# Nanobody design against a Reichenbachiella DUF1573 protein

The target was a DUF1573 domain-containing protein from Reichenbachiella, or possibly one domain of it.

Target sequence: MKNVILALGLIVALSAFHMTKENSFVWAKTLHNYGQIKQGVPVSTSFDFVNDGDVPLLILSAKASCGCTVADYTKGEIKPGEKGHVRTTYNAAKTGSFQKSITVQPSVGAPVQLMIKGEVIQ

Starting nanobody (VHH), numbered sequentially along the chain: QVKLQESGGGLVQPGESLTLSCAVSVRGFTILFMGWYRQAPGKQREMVASIRRGGTAYYLDSVKGRFTVSRDNTKNTVKLQMNSLKPEDTAIYYCNAVVLRGDDLDQYWGQGTQVTVSS

In silico complex, binder last:
Amino acid sequence: MKNVILALGLIVALSAFHMTKENSFVWAKTLHNYGQIKQGVPVSTSFDFVNDGDVPLLILSAKASCGCTVADYTKGEIKPGEKGHVRTTYNAAKTGSFQKSITVQPSVGAPVQLMIKGEVIQ
Amino acid sequence: QVKLQESGGGLVQPGESLTLSCAVSVRGFTILFMGWYRQAPGKQREMVASIRRGGTAYYLDSVKGRFTVSRDNTKNTVKLQMNSLKPEDTAIYYCNAVVLRGDDLDQYWGQGTQVTVSS
């Protein structure tokens, strides 16, 4: 029974390790602080990454936490060692501090959270 | 800053071999990936091979088993050993580096070296 338990433990450990190496992105940044920005003047930033995985991937979606933010992203297959991006535009319509997320869903691996923040002033 | 210099292109017969080499001049930056792209006349540029810092490589399906990419992290060089060359391998070959610079991921290209495999 010891050998069966060890074998099962090893299989689970290998599976958990494989599952916890869940994304193949290496991002330059995952948070962008716009600082103070003017109301009504949209701002944009690019979240650049490289596919550090072993297989090609696709970005299936990039969804913002609010309608005040739109995201555009690299279409098509991104091979290992290829660079891609998620570009976000914030409309800056509402004054005050903001913190918004963009959830990026890859074809392989876990979703990635990107963040923007800042303060809209008149 | 970051400079890339290719060498090793030329004219060869089908079935022959060539080794491309690229020296990457970089100071104070991490080179995450090095690799080779090619562009034949009238075609889009395509990745031929990439190699991560740790040595794991990726290859275009049509060159697997014939081409081998390697890198020397001490010299910051990347090489492409091209065996069993075919006329369809004729292209300009470009060295490529993906570099992490603080909050920026930048991609740098060499000027290209011509590889011609006569039919």

All structures and effects described here came from computational prediction, not from measurement.

## Mutant 1: Y58K

Y58K, in the binder's CDR2, made the modelled interaction much weaker, and the starting design remained the running best. Tyr58 had rested against the target's loop residues Pro56, Lys79 and Pro80. With lysine there, the binder could not be placed reliably. Proline rings make good partners for a flat aromatic face, which lysine lacks, and its positive charge may also have been unwelcome beside the target's Lys79.

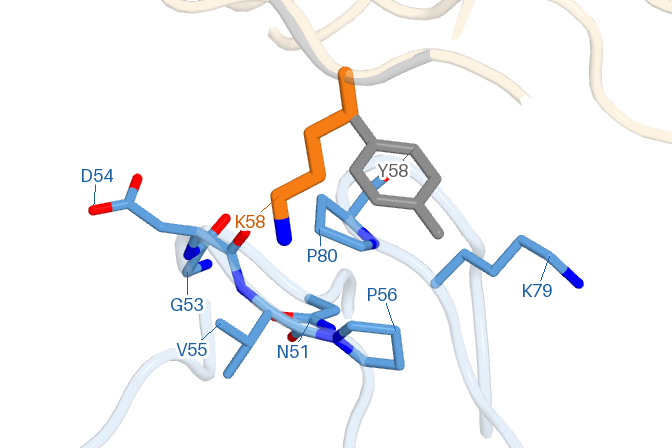
Y58K laid onto the earlier design's pose near the target's Pro56, Lys79 and Pro80, with the old side chain gray, the new one orange and target residues blue. Here and below, any dashes link polar atoms that lie close in one sampled model; only those that persist from model to model count as bonds in the text.

## Mutant 2: T56S

The CDR2 edit T56S was expected to enhance affinity, and this mutant became the running best. The binder's Thr56 had only grazed the target's Asp54, and Ser56 made no consistent contact at all. The edit removed a methyl group and kept a hydroxyl at the edge of the interface, but the contacts did not explain the gain.

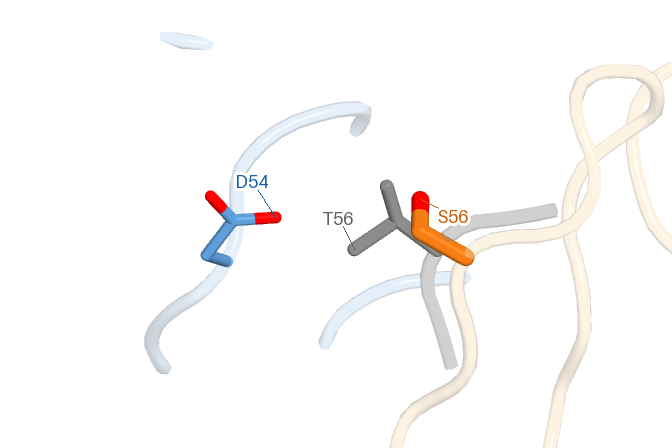
T56S beside the target's Asp54.

## Mutant 3: F33M, G102L, D103M

Combining F33M in CDR1 with G102L and D103M in CDR3 weakened the modelled interaction, so none was kept. The binder's Phe33 had lain against the target's Val50, Asp52 and Gly81. Its Gly102 and Asp103 had both brushed the target's Ala28, with Asp103 also just reaching Lys29.

The mutant had no dependable pose from which to read new contacts. Losing the aromatic ring, restricting a flexible glycine or removing an acid near a target lysine could each have contributed.

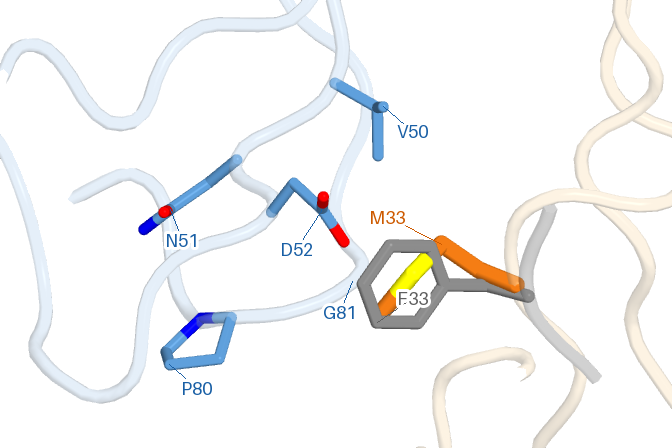
F33M near the target's Val50, Asp52 and Gly81.

## Mutant 4: G54R

With G54R in CDR2, predicted affinity stayed about the same, and the edit was not carried forward. Neither the binder's Gly54 nor the arginine replacing it held a contact with the target. Although CDR2 faced an acidic target loop, the added positive charge apparently sat too far away to find a partner.

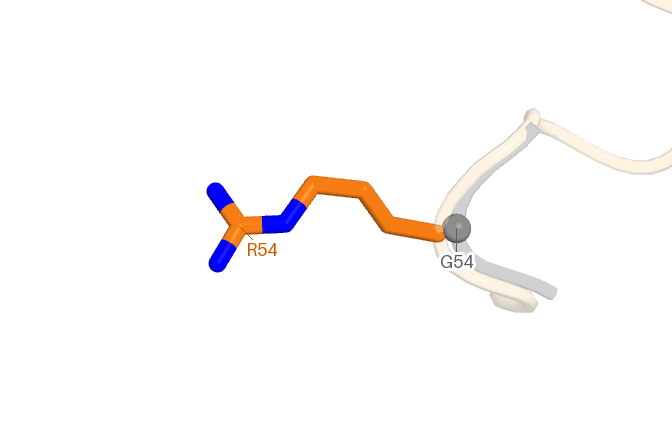
G54R, with no target residue close enough to be drawn.

## Mutant 5: F33S, L105F

F33S in CDR1 and L105F in CDR3 together strengthened the modelled interaction, and both entered the running best. The binder's Phe33 had covered the target's Val50, Asp52 and Gly81. The much smaller Ser33 touched only Gly81, but formed a hydrogen bond to its backbone.

The binder's Leu105 had contacted the target's Asp48, Phe49 and Val50, with a backbone hydrogen bond to Lys83. Phe105 kept all of these, extended across the target's Val26, Trp27 and Ala28, and added a backbone hydrogen bond to Asp48. The broader ring seemed well suited to this largely nonpolar patch.

Nearby contacts shifted too. The binder's framework Tyr37 gained a hydrogen bond to the target's Glu82, and its Arg52 settled against the target's Asp52. On the other hand, binder Met47 lost contact with target Gly81, and binder Asp104 came close to the like-charged target Asp48. Neither edit was tested alone, so the gain belonged to the pair.

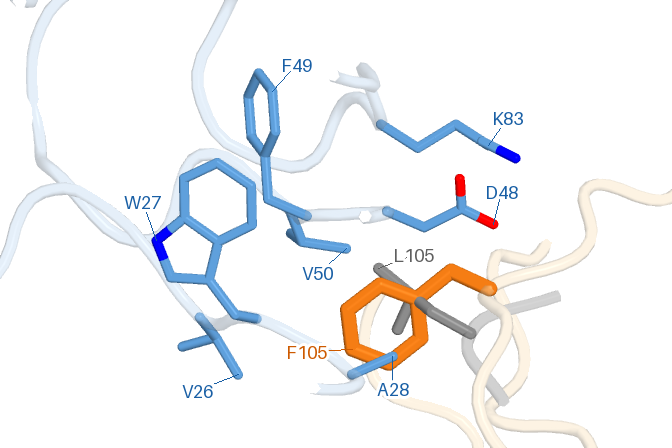
L105F among the target's Val26, Trp27, Ala28, Asp48, Phe49, Val50 and Lys83.

## Mutant 6: S50A, F105E, Q107Y

S50A in CDR2, with F105E and Q107Y in CDR3, was expected to reduce affinity sharply, and the running best stood. No trustworthy pose emerged. Alanine removed the hydroxyl through which the binder's Ser50 had bonded to the backbone of the target's Pro80. Glutamate replaced the broadly packed Phe105 ring with a negative charge, on a mostly nonpolar patch that also held the target's Asp48. The binder's Gln107 had made only glancing contact with the target's Lys83. The first two edits looked the likelier causes, but this mutant could not separate them.

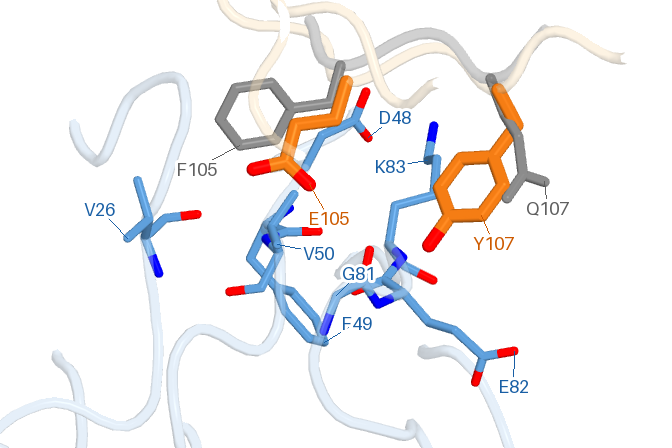
F105E and Q107Y laid onto the earlier design's pose near the target's Val26, Asp48, Phe49, Val50 and Lys83.

## Mutant 7: S33T, R52Y

The modelled interaction became far weaker with S33T in CDR1 and R52Y in CDR2, and both were discarded. The binder's Ser33 had hydrogen-bonded to the backbone of the target's Gly81. Its Arg52 had bonded to the backbone of the target's Asp52 and Gly53, lain against Asp52 and Gly81, and formed a salt bridge with Asp54.

The mutant's placement was uncertain. Threonine retained a hydroxyl but added a methyl group, while tyrosine put a rigid ring in place of a flexible, charged hydrogen-bond donor. Either could have disturbed the fit around the target's Gly81.

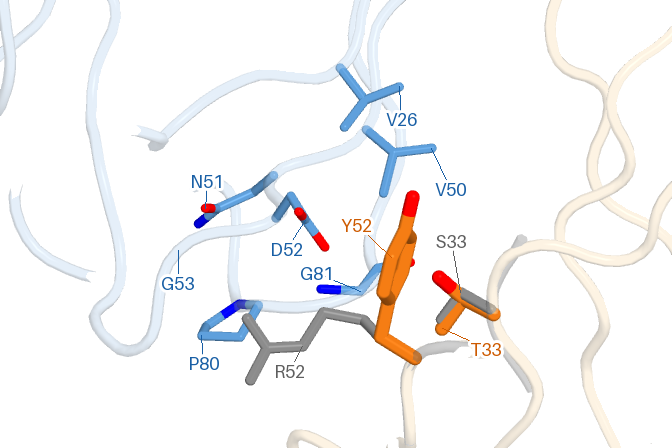
R52Y and S33T laid onto the earlier design's pose near the target's Asp52, Gly53 and Gly81.

## Mutant 8: R52Y

R52Y alone was also expected to reduce affinity greatly, and it was not kept. The model again found no convincing pose once the binder's Arg52, with its bonds to the target's Asp52, Gly53 and Asp54, was gone. This edit was therefore enough to account for the previous result, leaving the effect of S33T unknown. A bulky ring probably could not present a hydrogen-bond donor to this loop's backbone as arginine had.

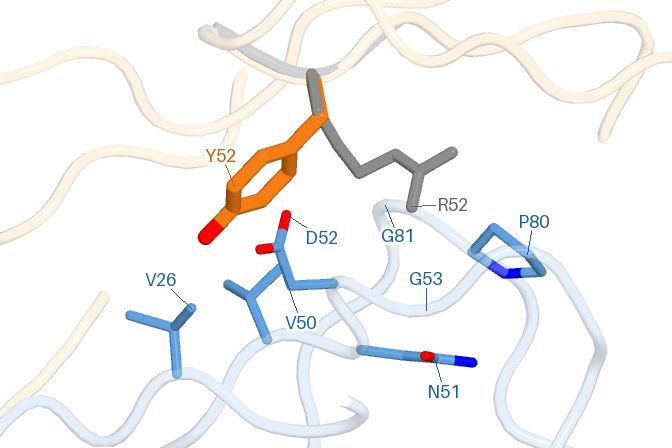
R52Y laid onto the earlier design's pose beside the target's Asn51, Asp52, Gly53 and Gly81.

## Mutant 9: R52K

The conservative edit R52K gave a weaker modelled interaction, so arginine stayed in the running best. The binder's Lys52 preserved the backbone hydrogen bonds to the target's Asp52 and Gly53, the packing against Asp52 and the salt bridge with Asp54. Only the contact with the target's Gly81 disappeared. Positive charge was evidently not sufficient here. Lysine's compact amino group may have fitted the loop less well than arginine's flat guanidinium, though the contacts offered little to confirm that.

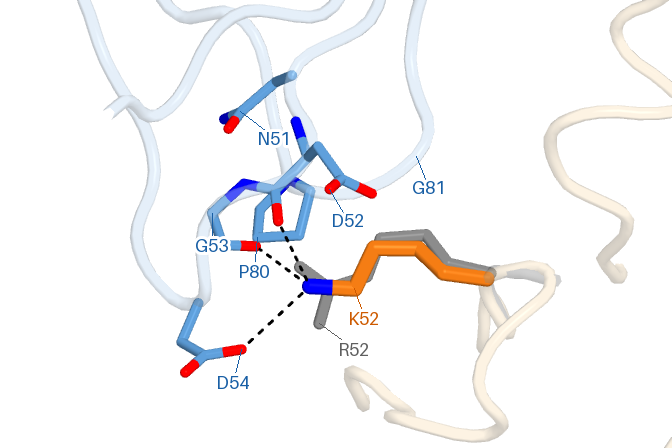
R52K beside the target's Asp52, Gly53, Asp54 and Gly81.

## Mutant 10: R52N

R52N left predicted affinity essentially unchanged and did not displace the running best. The binder's Asn52 retained only the hydrogen bond to the backbone of the target's Asp52. The salt bridge and the other arginine contacts were lost, as was the bond between binder Tyr37 and target Glu82.

The contacts did not explain why asparagine fared better than lysine, which had kept more of them. The result did suggest that the salt bridge was dispensable. Arginine and asparagine both end in a planar hydrogen-bond donor, which may have mattered more than charge.

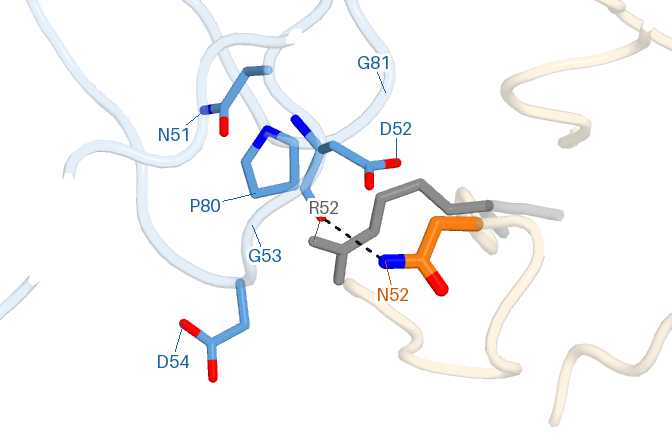
R52N beside the target's Asp52, Gly53, Asp54 and Gly81.

## Mutant 11: S50D

A large drop in predicted affinity followed S50D in CDR2, and the edit was set aside. The binder's Ser50 had hydrogen-bonded to the backbone of the target's Pro80, whereas the aspartate mutant had no reliable pose. A proline backbone offers only a carbonyl acceptor, to which a serine hydroxyl can donate but a charged aspartate cannot. The edit probably replaced that bond with an unfavorable meeting of oxygens.

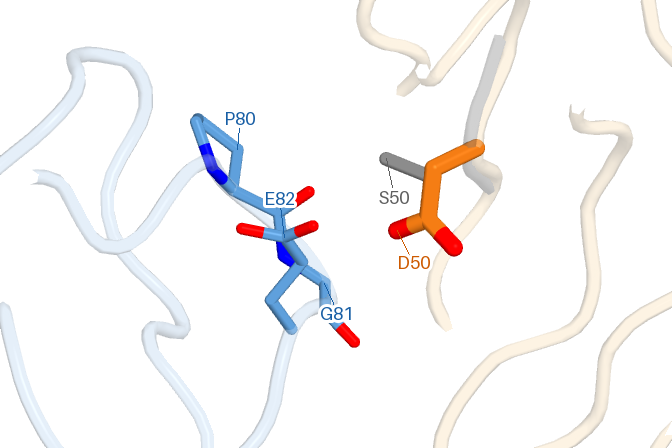
S50D laid onto the earlier design's pose near the target's Pro80, Gly81 and Glu82.

## Mutant 12: S50A, R52K

Pairing S50A with R52K in CDR2 made the modelled interaction much weaker, and neither edit was retained. The binder's Ala50 lost the hydrogen bond to the target's Pro80 and only skimmed Pro80 and Gly81. Its Lys52 made the same contacts as in mutant 9, again missing the target's Gly81.

Because R52K alone had cost less, the further loss pointed to S50A. Taken with S50D, this suggested that the serine hydroxyl itself mattered, since a small side chain without it did not suffice.

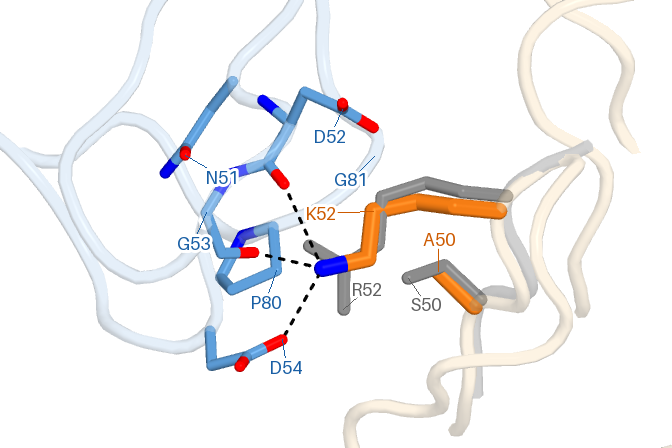
R52K and S50A near the target's Asp52, Gly53, Asp54, Pro80 and Gly81.

## Mutant 13: Y58E

Y58E in CDR2 was expected to reduce affinity substantially, leaving the running best as it was. The binder's Tyr58 had packed against the target's Pro56, Lys79 and Pro80, and with glutamate the pose became uncertain. An acid might in principle have paired with that lysine, but no benefit appeared. Since both charges had now done badly at this position, loss of the ring was a better explanation than charge repulsion alone.

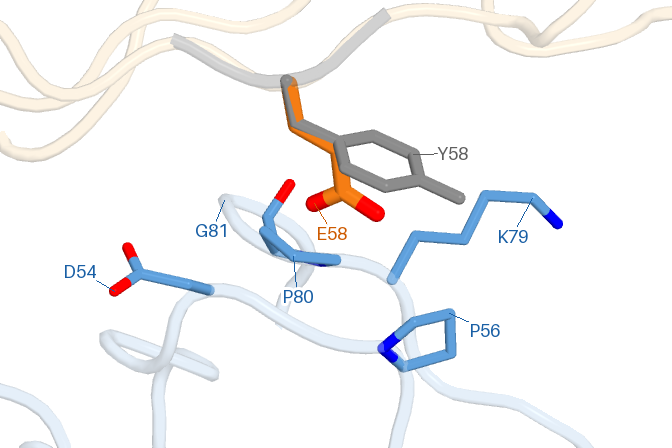
Y58E laid onto the earlier design's pose near the target's Pro56, Lys79 and Pro80.

## Mutant 14: L100R

The modelled interaction grew stronger with L100R in CDR3, making this mutant the running best. The binder's Leu100 had simply leaned on the target's Ala28. Arg100 kept that contact and added a hydrogen bond to the alanine's backbone, plausibly because its long chain could pack while its tip reached a carbonyl. The binder's Leu32 also came into contact with the target's Val50, and its Val98 with the target's Lys83, so a closer fit nearby may have contributed.

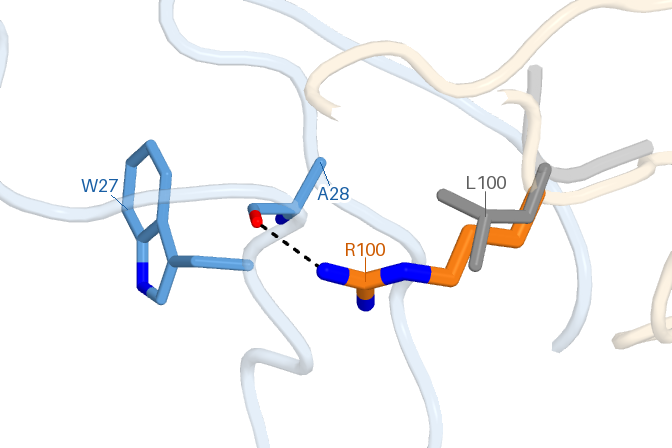
L100R beside the target's Trp27 and Ala28.

## Mutant 15: F29S, V98I, Q107E

F29S in CDR1, with V98I and Q107E in CDR3, was expected to enhance affinity, and all three joined the running best. The binder's Val98 had touched the target's Val50 and Lys83. Ile98, one carbon larger, kept both and also reached Glu82. Binder positions 29 and 107 had no lasting target contact before or after. Fuller packing at position 98 was the visible change, but indirect effects of the other two edits could not be excluded.

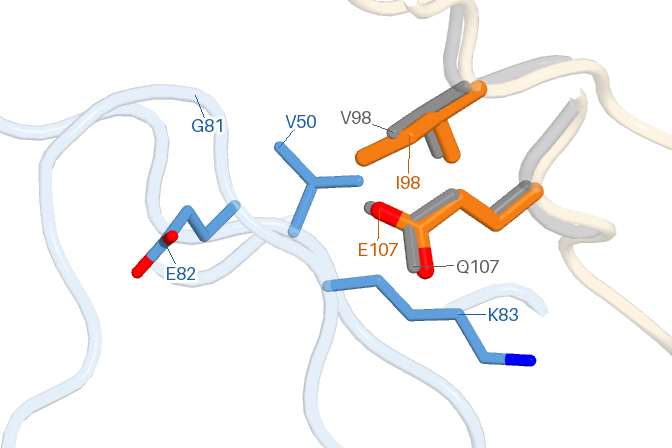
V98I and Q107E with the target's Val50, Glu82 and Lys83.

## Mutant 16: Y58F

Y58F in CDR2 made no appreciable difference to the modelled interaction, and tyrosine was retained. The binder's Phe58 lay against the target's Pro56, Lys79 and Pro80 just as Tyr58 had. Set beside the lysine and glutamate mutants, this suggested that the ring did the work and the hydroxyl added little.

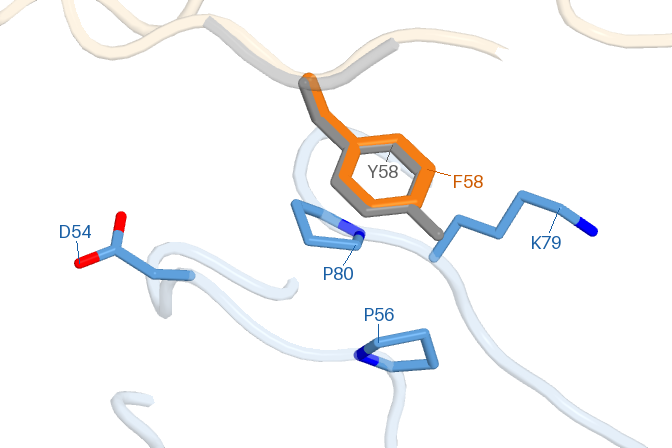
Y58F against the target's Pro56, Lys79 and Pro80.

## The overall best design

Mutant 15 was the best overall, carrying F29S, F33S, T56S, V98I, L100R, L105F and Q107E. Its modelled interaction was much stronger than that of the starting design, and its interface was predicted with confidence.

Final sequence: QVKLQESGGGLVQPGESLTLSCAVSVRGSTILSMGWYRQAPGKQREMVASIRRGGSAYYLDSVKGRFTVSRDNTKNTVKLQMNSLKPEDTAIYYCNAIVRRGDDFDEYWGQGTQVTVSS

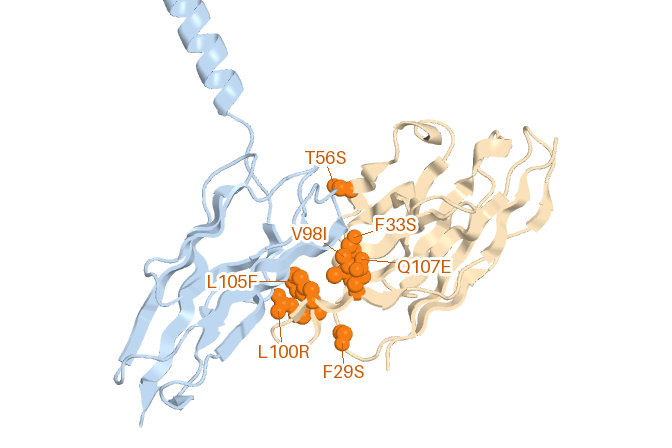
The whole final complex, with the target pale blue, the binder pale orange and side chains that differ from the start as orange spheres.

## What this target wants from a binder

Along the target's loops, the predictions favored an aromatic ring and well-placed hydrogen-bond donors. Binder position 58 needed a ring against the target's Pro56, Lys79 and Pro80, with tyrosine and phenylalanine serving about equally. Position 50 favored serine, bonded to the backbone of the target's Pro80. Position 52 accepted arginine or asparagine, both of which reached the backbone of the target's Asp52. Arginine at position 100, bonded to the backbone of the target's Ala28, was preferred over leucine.

On the target's strands, the favored design spread Phe105 across the target's Val26 to Ala28 and Asp48 to Val50, set Ile98 against Val50, Glu82 and Lys83, and bonded Ser33 to Gly81. All three arrived in combined edits, so their individual value was less certain. The binder's Leu32, Tyr37, Met47 and Asp103 added supporting contacts, while its Asp104 remained an untested like-charge neighbor of the target's Asp48.

The predictions argued against lysine or glutamate at binder position 58, aspartate or alanine at 50, tyrosine or lysine at 52 and, less conclusively, glutamate at 105. Overall, they favored close packing and hydrogen bonds to the target's backbone over charge matching alone.